# Mutations in a minibinder against symerythrin

A tyrosine projects from a helix of symerythrin, offering a broad aromatic face beside a patch of cysteine, methionine and phenylalanine, with charged residues around the edges. A 94-residue minibinder was modelled against this site, touching it mainly through its third and fourth helices. All structures and effects reported here came from computational prediction, and real binding may differ.

Target sequence: MGLNYNQEDFMGLDRFFQDAVSHNNTDANAASSIEVEMYECDCMYPTFAEIARRSGQPEIGAMFDAIAKEEGMHAQLLTKLYSELEVKDSAETLEAKRLVSTIESQIDAVASDSRGLRRALETALEVETIESQKTYPAFAKLAAEQGNMEVATAFEAIVKSETKHANWVKRALENLLEVA

Starting binder sequence: MEKMDIDFSNEKSIEELIEAFNNANDDEREDLFEQFLDKMEEDIDEGKDPLDLLITFFKVFKVMLMGVNPDRPSARELIRRLERVKPRILRALQ

Predicted complex (target, then binder):
């Protein structure tokens, strides 16, 4: 309790991620989720991992890498249920990954500011908490209501995974703030 | 749709952008998404603190990515624009 993040600050940030859109269509929600999960896998979490490594926190970097991998697995889970769904060309995704990796190897390490890592962890905590408590539970409920139980089960599995990520990020943030 | 005065360093400006997006139709959401991407490129070009902006930007972009209608080709074009923006973000960190 004494080392928990400020609940009111967390609730205040919640409105940035308030239920912005359920498309009221499970296939559209799944398509959007695939795109968001691939973005997290290929862009957001690899960037956070690099921030952590450059901040002298390689263990947090490894955590973000593990989260990124699992976000890709969420996208694959949904894609398999929609084998006929047009998913973004994997060649473009692989090219984006190669570009990011190449540029990162050339980036000056001047961004080793602990403020940046703290903000990455706070952002990740907010994102994972909203997804696990609001976004994916709502998508699972809608899928079940629309009779699409396989997709509903997939969203429920993703909820459990995002809850795990929120707990990892929360622990990492608490540990970072204790040292500071 | 009216152009918004987007300021990634101002929490109230971000709240207003998200609220406008949440209340918008599909055409208006795409317009806001494009304005958001334009503002990111502008801030990078002006040399604003890219690490601070990048973290805030990722939060907003994720909300918009989830919220646009993926069945619309115009929305898919906006999503693909991120692939062209990523190298610029990374170079700004150099």
């Amino acid at each position: 309790m004494g080392l928990n993040y400020n609940q009111e600050d967390f609730m205040g940030l919640d409105r940035f991620f308030q239920d912005a859109v359920s498309h009221n269509n499970t296939d559209a929600n799944a398509a959007s989720s695939i795109e968001v999960e691939m973005y997290e896998c290929d862009c957001m979490y690899p960037t956070f991992a690099e921030i952590a490594r450059r901040s002298g926190q390689p263990e947090i970097g490894a955590m973000f890498d593990a989260i990124a991998k699992e976000e890709g697995m969420h996208a694959q889970l949904l894609t398999k249920l929609y084998s006929e769904l047009e998913v973004k060309d994997s060649a473009e995704t692989l090219e984006a990954k190669r570009l990011v990796s190449t540029i990162e190897s050339q980036i000056d390490a001047v961004a080793s500011d602990s403020r940046g890592l703290r903000r990455a962890l706070e952002t990740a905590l907010e994102v994972e908490t909203i997804e696990s408590q609001k976004t994916y539970p709502a998508f699972a409920k809608l899928a079940a209501e629309q009779g699409n139980m396989e997709v509903a089960t997939a969203f429920e599995a993703i909820v459990k995974s995002e809850t795990k990520h929120a707990n990892w990020v929360k622990r990492a943030l608490e540990n970072l703030l204790e040292v500071a | 749709m009216e152009k918004m005065d987007i300021d990634f360093s101002n929490e109230k400006s971000i709240e207003e952008l998200i609220e406008a997006f949440n209340n918008a139709n599909d055409d208006e959401r795409e317009d806001l998404f494009e304005q958001f991407l334009d503002k990111m490129e502008e801030d990078i070009d002006e040399g604003k603190d890219p690490l601070d902006l990048l973290i805030t930007f990722f939060k907003v972009f994720k909300v918009m990515l989830m919220g646009v209608n993926p069945d619309r080709p115009s929305a898919r074009e906006l999503i693909r624009r991120l692939e062209r923006v990523k190298p610029r973000i990374l170079r700004a960190l150099q």

Each design was made from, and compared with, the best one so far, called the working design.

## Design 1: L93A

L93A, near the end of binder helix 4, was predicted to stabilize the complex. The leucine had rested against target I107, whereas the alanine had no consistent partner. The binder shifted, bringing its L51 against target R115 and R119 while giving up contacts with target F16 and A20. The benefit may have come from this repositioning rather than from the alanine's own contacts. L93A was carried forward.

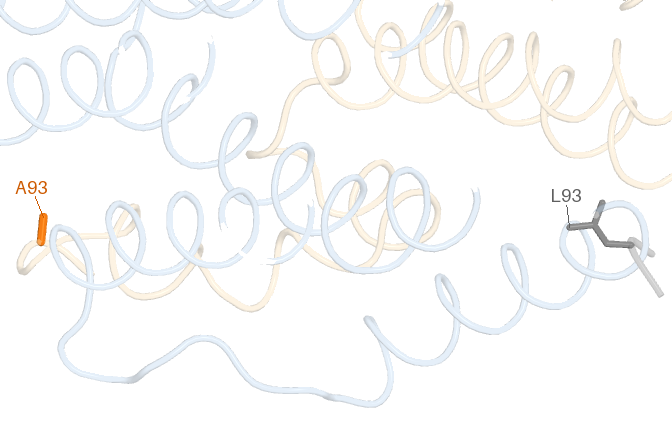
L93A, with the old binder laid onto the new pose, the old side chain gray and the new one orange; target residues, blue in close-ups, are too distant to appear here. Throughout, dashed lines are the polar contacts of just the one model drawn; the discussion ignores those that don't recur across predictions.

## Design 2: V68L

Lengthening a binder loop side chain with V68L was expected to reduce affinity. Valine had only grazed target H23 and S32, and leucine grazed H23 alone. The pose moved and added contacts elsewhere, including binder F57 with target Y39, so the contacts did not explain the decline. The working design kept V68.

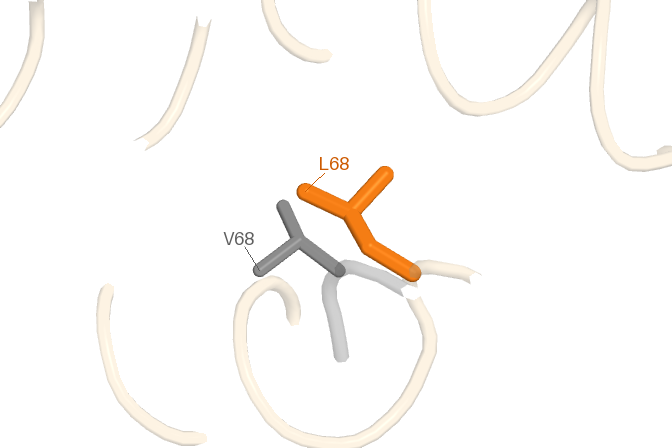
V68L, with no target residue near enough to draw.

## Design 3: F58I

F58I, in binder helix 3, was predicted to destabilize the complex severely. The phenylalanine had nestled among target Y39, C43, M44, T47 and F48, with a backbone hydrogen bond to Y39. With isoleucine, the binder could not be placed reliably. A smaller, branched side chain probably could not cover this largely nonpolar patch as the flat ring did. F58 stayed.

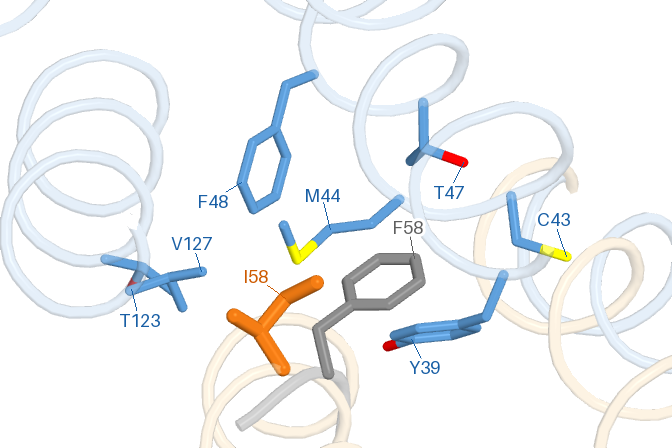
F58I laid onto the earlier pose, with target Y39, C43, M44, T47 and F48.

## Design 4: P50V and R88K

Together, P50V in helix 3 and R88K in helix 4 were predicted to impair binding. The proline had touched target Q106 and A109, and valine held neither contact. Position 88 had no lasting partner as arginine or lysine. In the shifted pose, binder L51 left target R115 and R119, while target D42 gained a salt bridge with binder K86 but also approached the like-charged binder E83. Lost packing around position 50 was a plausible cause, though neither mutation was tested alone. Both were dropped.

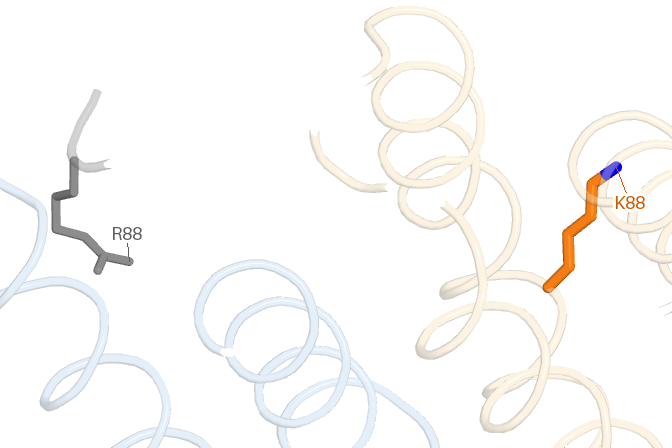
R88K, with the old binder laid onto the new pose and no target residue within drawing range.

## Design 5: P50V and F58W

Pairing P50V with F58W was expected to reduce affinity. Binder V50 still touched target Q106 but not A109. The tryptophan kept target Y39 and M44, hydrogen-bonded to E40 and reached F17, V127, I130 and E131, but left C43, T47 and F48. Contacts along helix 3 rearranged as the binder moved. The larger ring may have fitted the original patch poorly, although its effect could not be separated from that of P50V. Neither was kept.

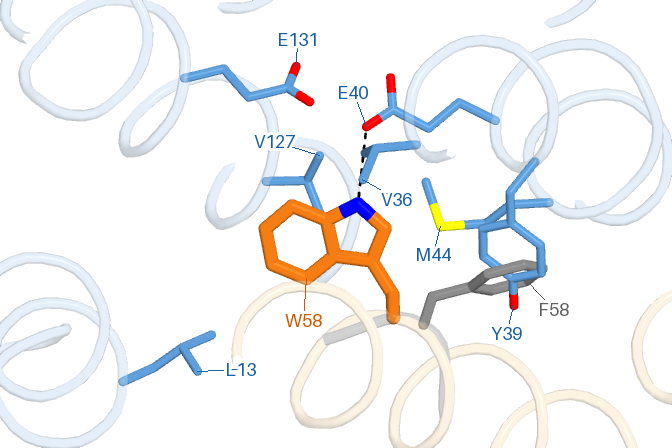
F58W, with the old binder laid onto the new pose, near target Y39, E40, M44, V127 and E131.

## Design 6: I44H and L54I

The combination of I44H in helix 2 and L54I in helix 3 was predicted to destabilize the complex. Binder I44 had lacked a regular partner, and histidine gained a hydrogen bond to target Q106. Position 54 exchanged target T47 and V110 for I103. The pose shifted, separating binder L51 from target R115 and binder M66 from target S32. The new contacts apparently did not repay these losses, and the working design was unchanged.

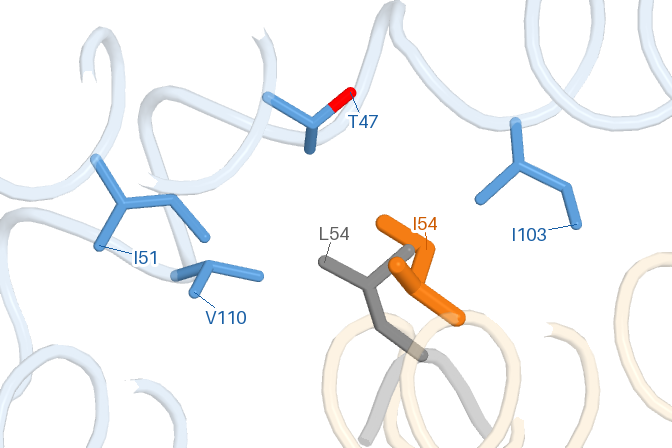
L54I among target T47, I51, I103 and V110.

## Design 7: F58V

F58V was predicted to impair binding greatly. Where phenylalanine had spanned target Y39, C43, M44, T47 and F48, valine left the binder without a dependable pose. Like isoleucine, valine is hydrophobic but branches close to the backbone, which suggested that this patch needed reach and shape as well as nonpolar character. F58 was retained.

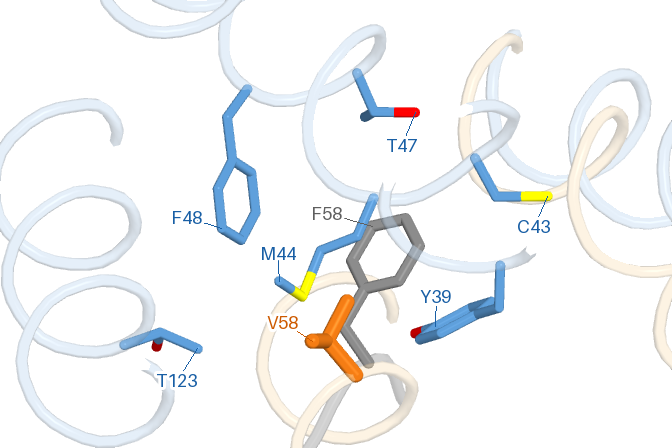
F58V laid onto the earlier pose, with target Y39, C43, M44, T47, F48 and T123.

## Design 8: R29N

Affinity was expected to fall with R29N, in binder helix 2. The arginine had only brushed target S22, and the shorter, neutral asparagine made no persistent contact. As the binder moved, its D52 gained a salt bridge to target R115, but its L51 lost target R115 and R119, and its K62 lost packing against target E131. These distant changes may have mattered more than the local one. R29N was set aside.

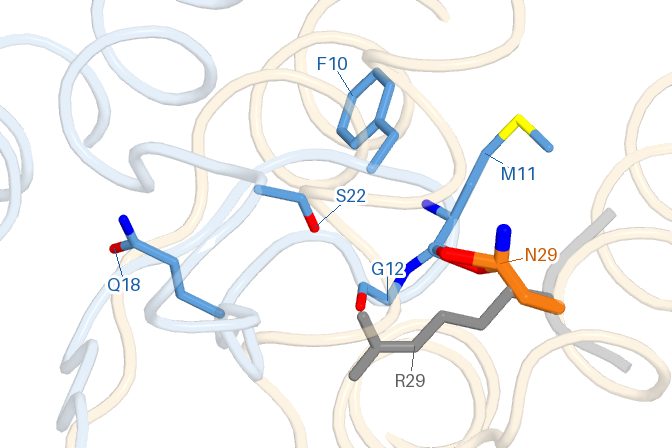
R29N beside target F10, M11, G12, Q18 and S22.

## Design 9: R29Y and R80V

R29Y, combined with R80V in helix 4, was predicted to destabilize the complex. Binder R80 had leaned on target E92, a contact that valine lost. Position 29 went from skimming target S22 to skimming E92 in an altered pose. Binder F33 and L37 gained contacts, but L51 again left the two target arginines and M66 left target S32. The cost could not be assigned to either mutation, and neither was carried forward.

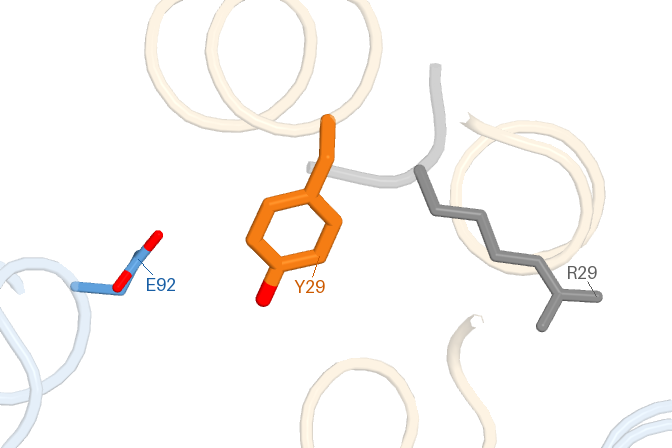
R29Y near target E92, with the old binder laid onto the new pose.

## Design 10: E83Y

E83Y, in binder helix 4, was expected to enhance affinity greatly. The glutamate had lain against target E92, another acidic residue. Tyrosine instead packed against target Y39, A96, K97 and V100, so it probably both relieved charge repulsion and buried nonpolar surface. The accompanying shift added a salt bridge from binder D52 to target R115, though it also brought binder D49 near the acidic target D113. E83Y joined L93A in the working design.

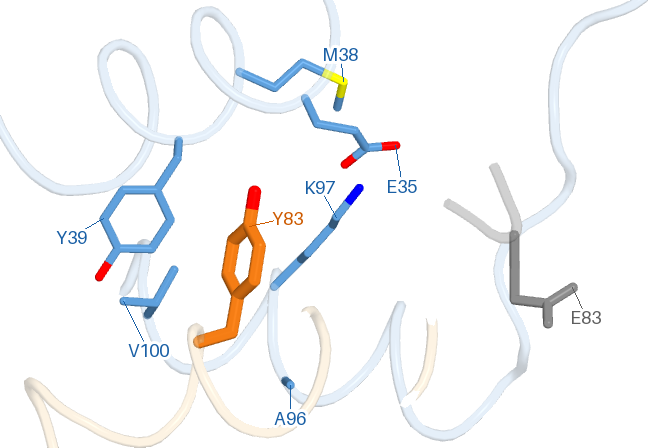
E83Y, with the old binder laid onto the new pose, among target E35, M38, Y39, A96, K97 and V100.

## Design 11: K86F

K86F, one turn further along helix 4, was predicted to impair binding sharply. The lysine had packed against target C43 and V100 and hydrogen-bonded to T47 and the V100 backbone. Phenylalanine kept the packing and added target Y39, but its ring could supply neither hydrogen bond. Binder M66 and P70 also lost contacts with target A31, S32 and S33. Either loss may have contributed, and the working design kept K86 at this step.

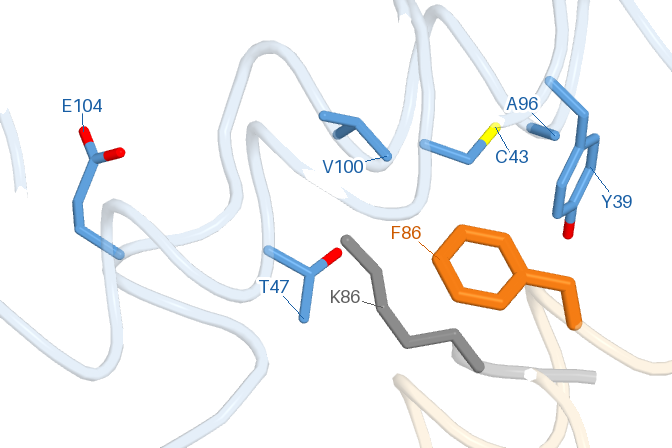
K86F with target Y39, C43, T47, A96, V100 and E104.

## Design 12: D71L

The loop mutation D71L was predicted to leave binding about the same. Aspartate had made marginal contact with target V87, while leucine settled against target A31. Binder R76 gained salt bridges to target E35 and D89 but also approached the positive K97. These changes may have offset one another or been too peripheral to matter. D71L was not adopted.

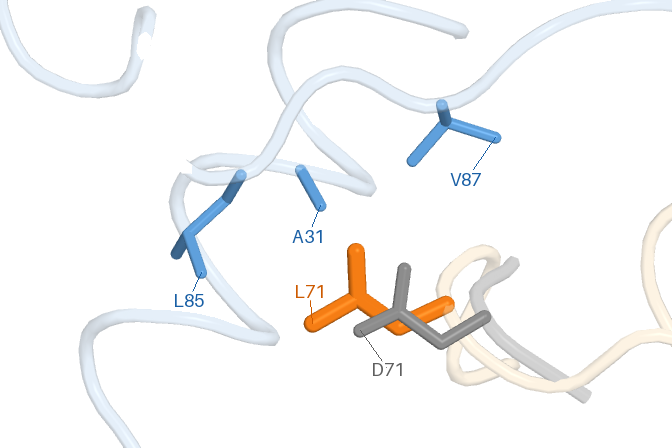
D71L near target A31, L85 and V87.

## Design 13: F61G and K86F

F61G in helix 3, together with K86F, was predicted to stabilize the complex. Binder F61 had packed against target Y39, which glycine scarcely reached. F86 gave up the lysine's hydrogen bonds and lay against target C43, A96 and V100. The pose shifted, with binder N22 gaining hydrogen bonds to the target backbone at Q18 and A20, and binder K62 losing its salt bridge to target E40.

K86F alone had fared much worse in the same working design, so its outcome depended on position 61. Removing one ring may have made room for another in the crowded region around target Y39. F61G was not tested alone, and both mutations were carried forward.

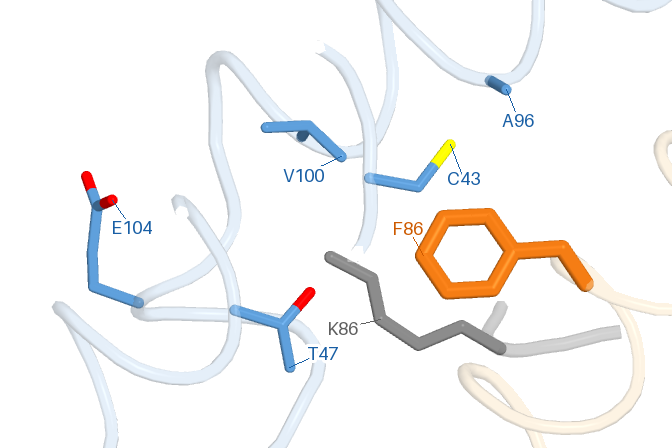
K86F with target C43, T47, A96, V100 and E104.

## Design 14: I55F

I55F, in helix 3, was expected to reduce affinity. Isoleucine had touched target F48 and R119, and phenylalanine added A120 and T123. Elsewhere, binder I14 and I18 lost target F17, and binder N22 traded its hydrogen bond to target Q18 for other contacts. The extra bulk may have disturbed the seating of helix 1, though the contacts gave no clear answer. I55 stayed.

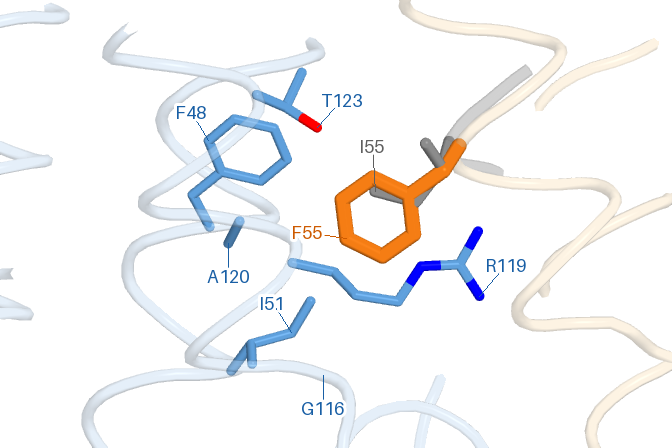
I55F among target F48, I51, G116, R119, A120 and T123.

## Design 15: K59R

Predicted affinity was essentially unchanged by K59R, in helix 3. Both side chains lay against target F17 and T123 and formed a salt bridge with E126, suggesting that either long, positive residue could serve. Binder K62 gained contact with target V127, while binder G67 lost a backbone hydrogen bond to target H23. K59 was kept.

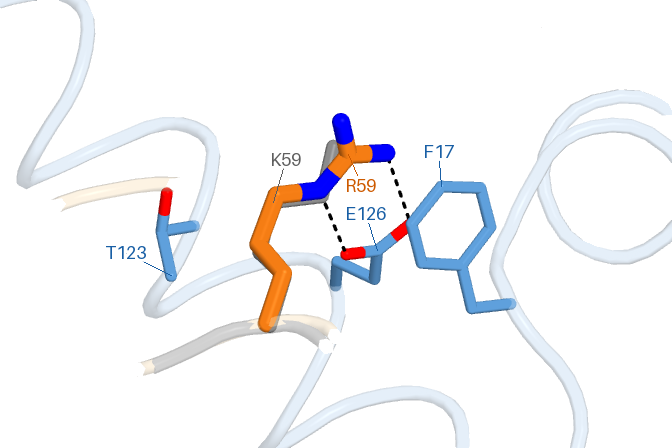
K59R beside target F17, T123 and E126.

## The final design

Design 13, carrying F61G, E83Y, K86F and L93A, was the best of the series and was predicted to bind far better than the starting binder.

Final binder sequence: MEKMDIDFSNEKSIEELIEAFNNANDDEREDLFEQFLDKMEEDIDEGKDPLDLLITFFKVGKVMLMGVNPDRPSARELIRRLYRVFPRILRAAQ

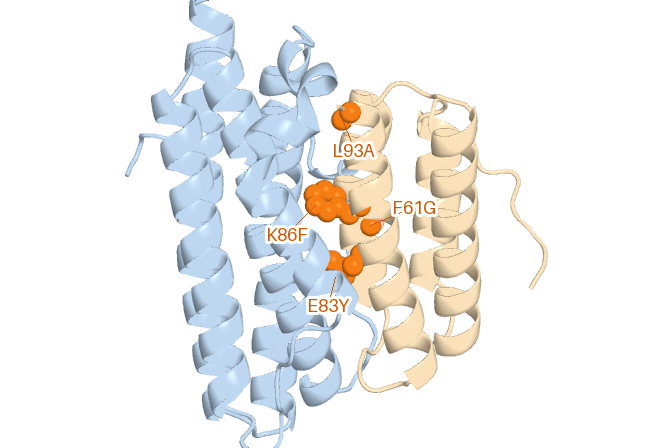
The final complex, with the target pale blue, the binder pale orange and side chains that differ from the start as orange spheres.

## What the predictions favored

At the centre, the predictions favored phenylalanine at binder position 58, against target Y39, C43, M44, T47 and F48. Tyrosine at 83 gave the largest predicted gain and finished against target Y39, C43, E92 and T93. Position 86 suited a hydrogen-bonding lysine when 61 was phenylalanine, but F86 paired with G61 did better. Alanine was preferred to leucine at 93.

Around this core, binder L51, L54, I55 and M66 supplied nonpolar packing. Complementary charges lined the edges: binder D49 and D52 faced target R115, D52 also met R119, lysine or arginine at 59 met target E126, and binder K62 met target D19 and E131. Several of these positions were never varied, so their roles rested on modelled contacts alone.

The predictions weighed most heavily against smaller, branched residues at 58 and against F86 while F61 remained. They also disfavored F55, L68 and N29, as well as the pairs containing V50, I54 or V80. Extra contacts often accompanied weaker predicted binding, so a side chain was best judged by how the whole binder sat once it was in place.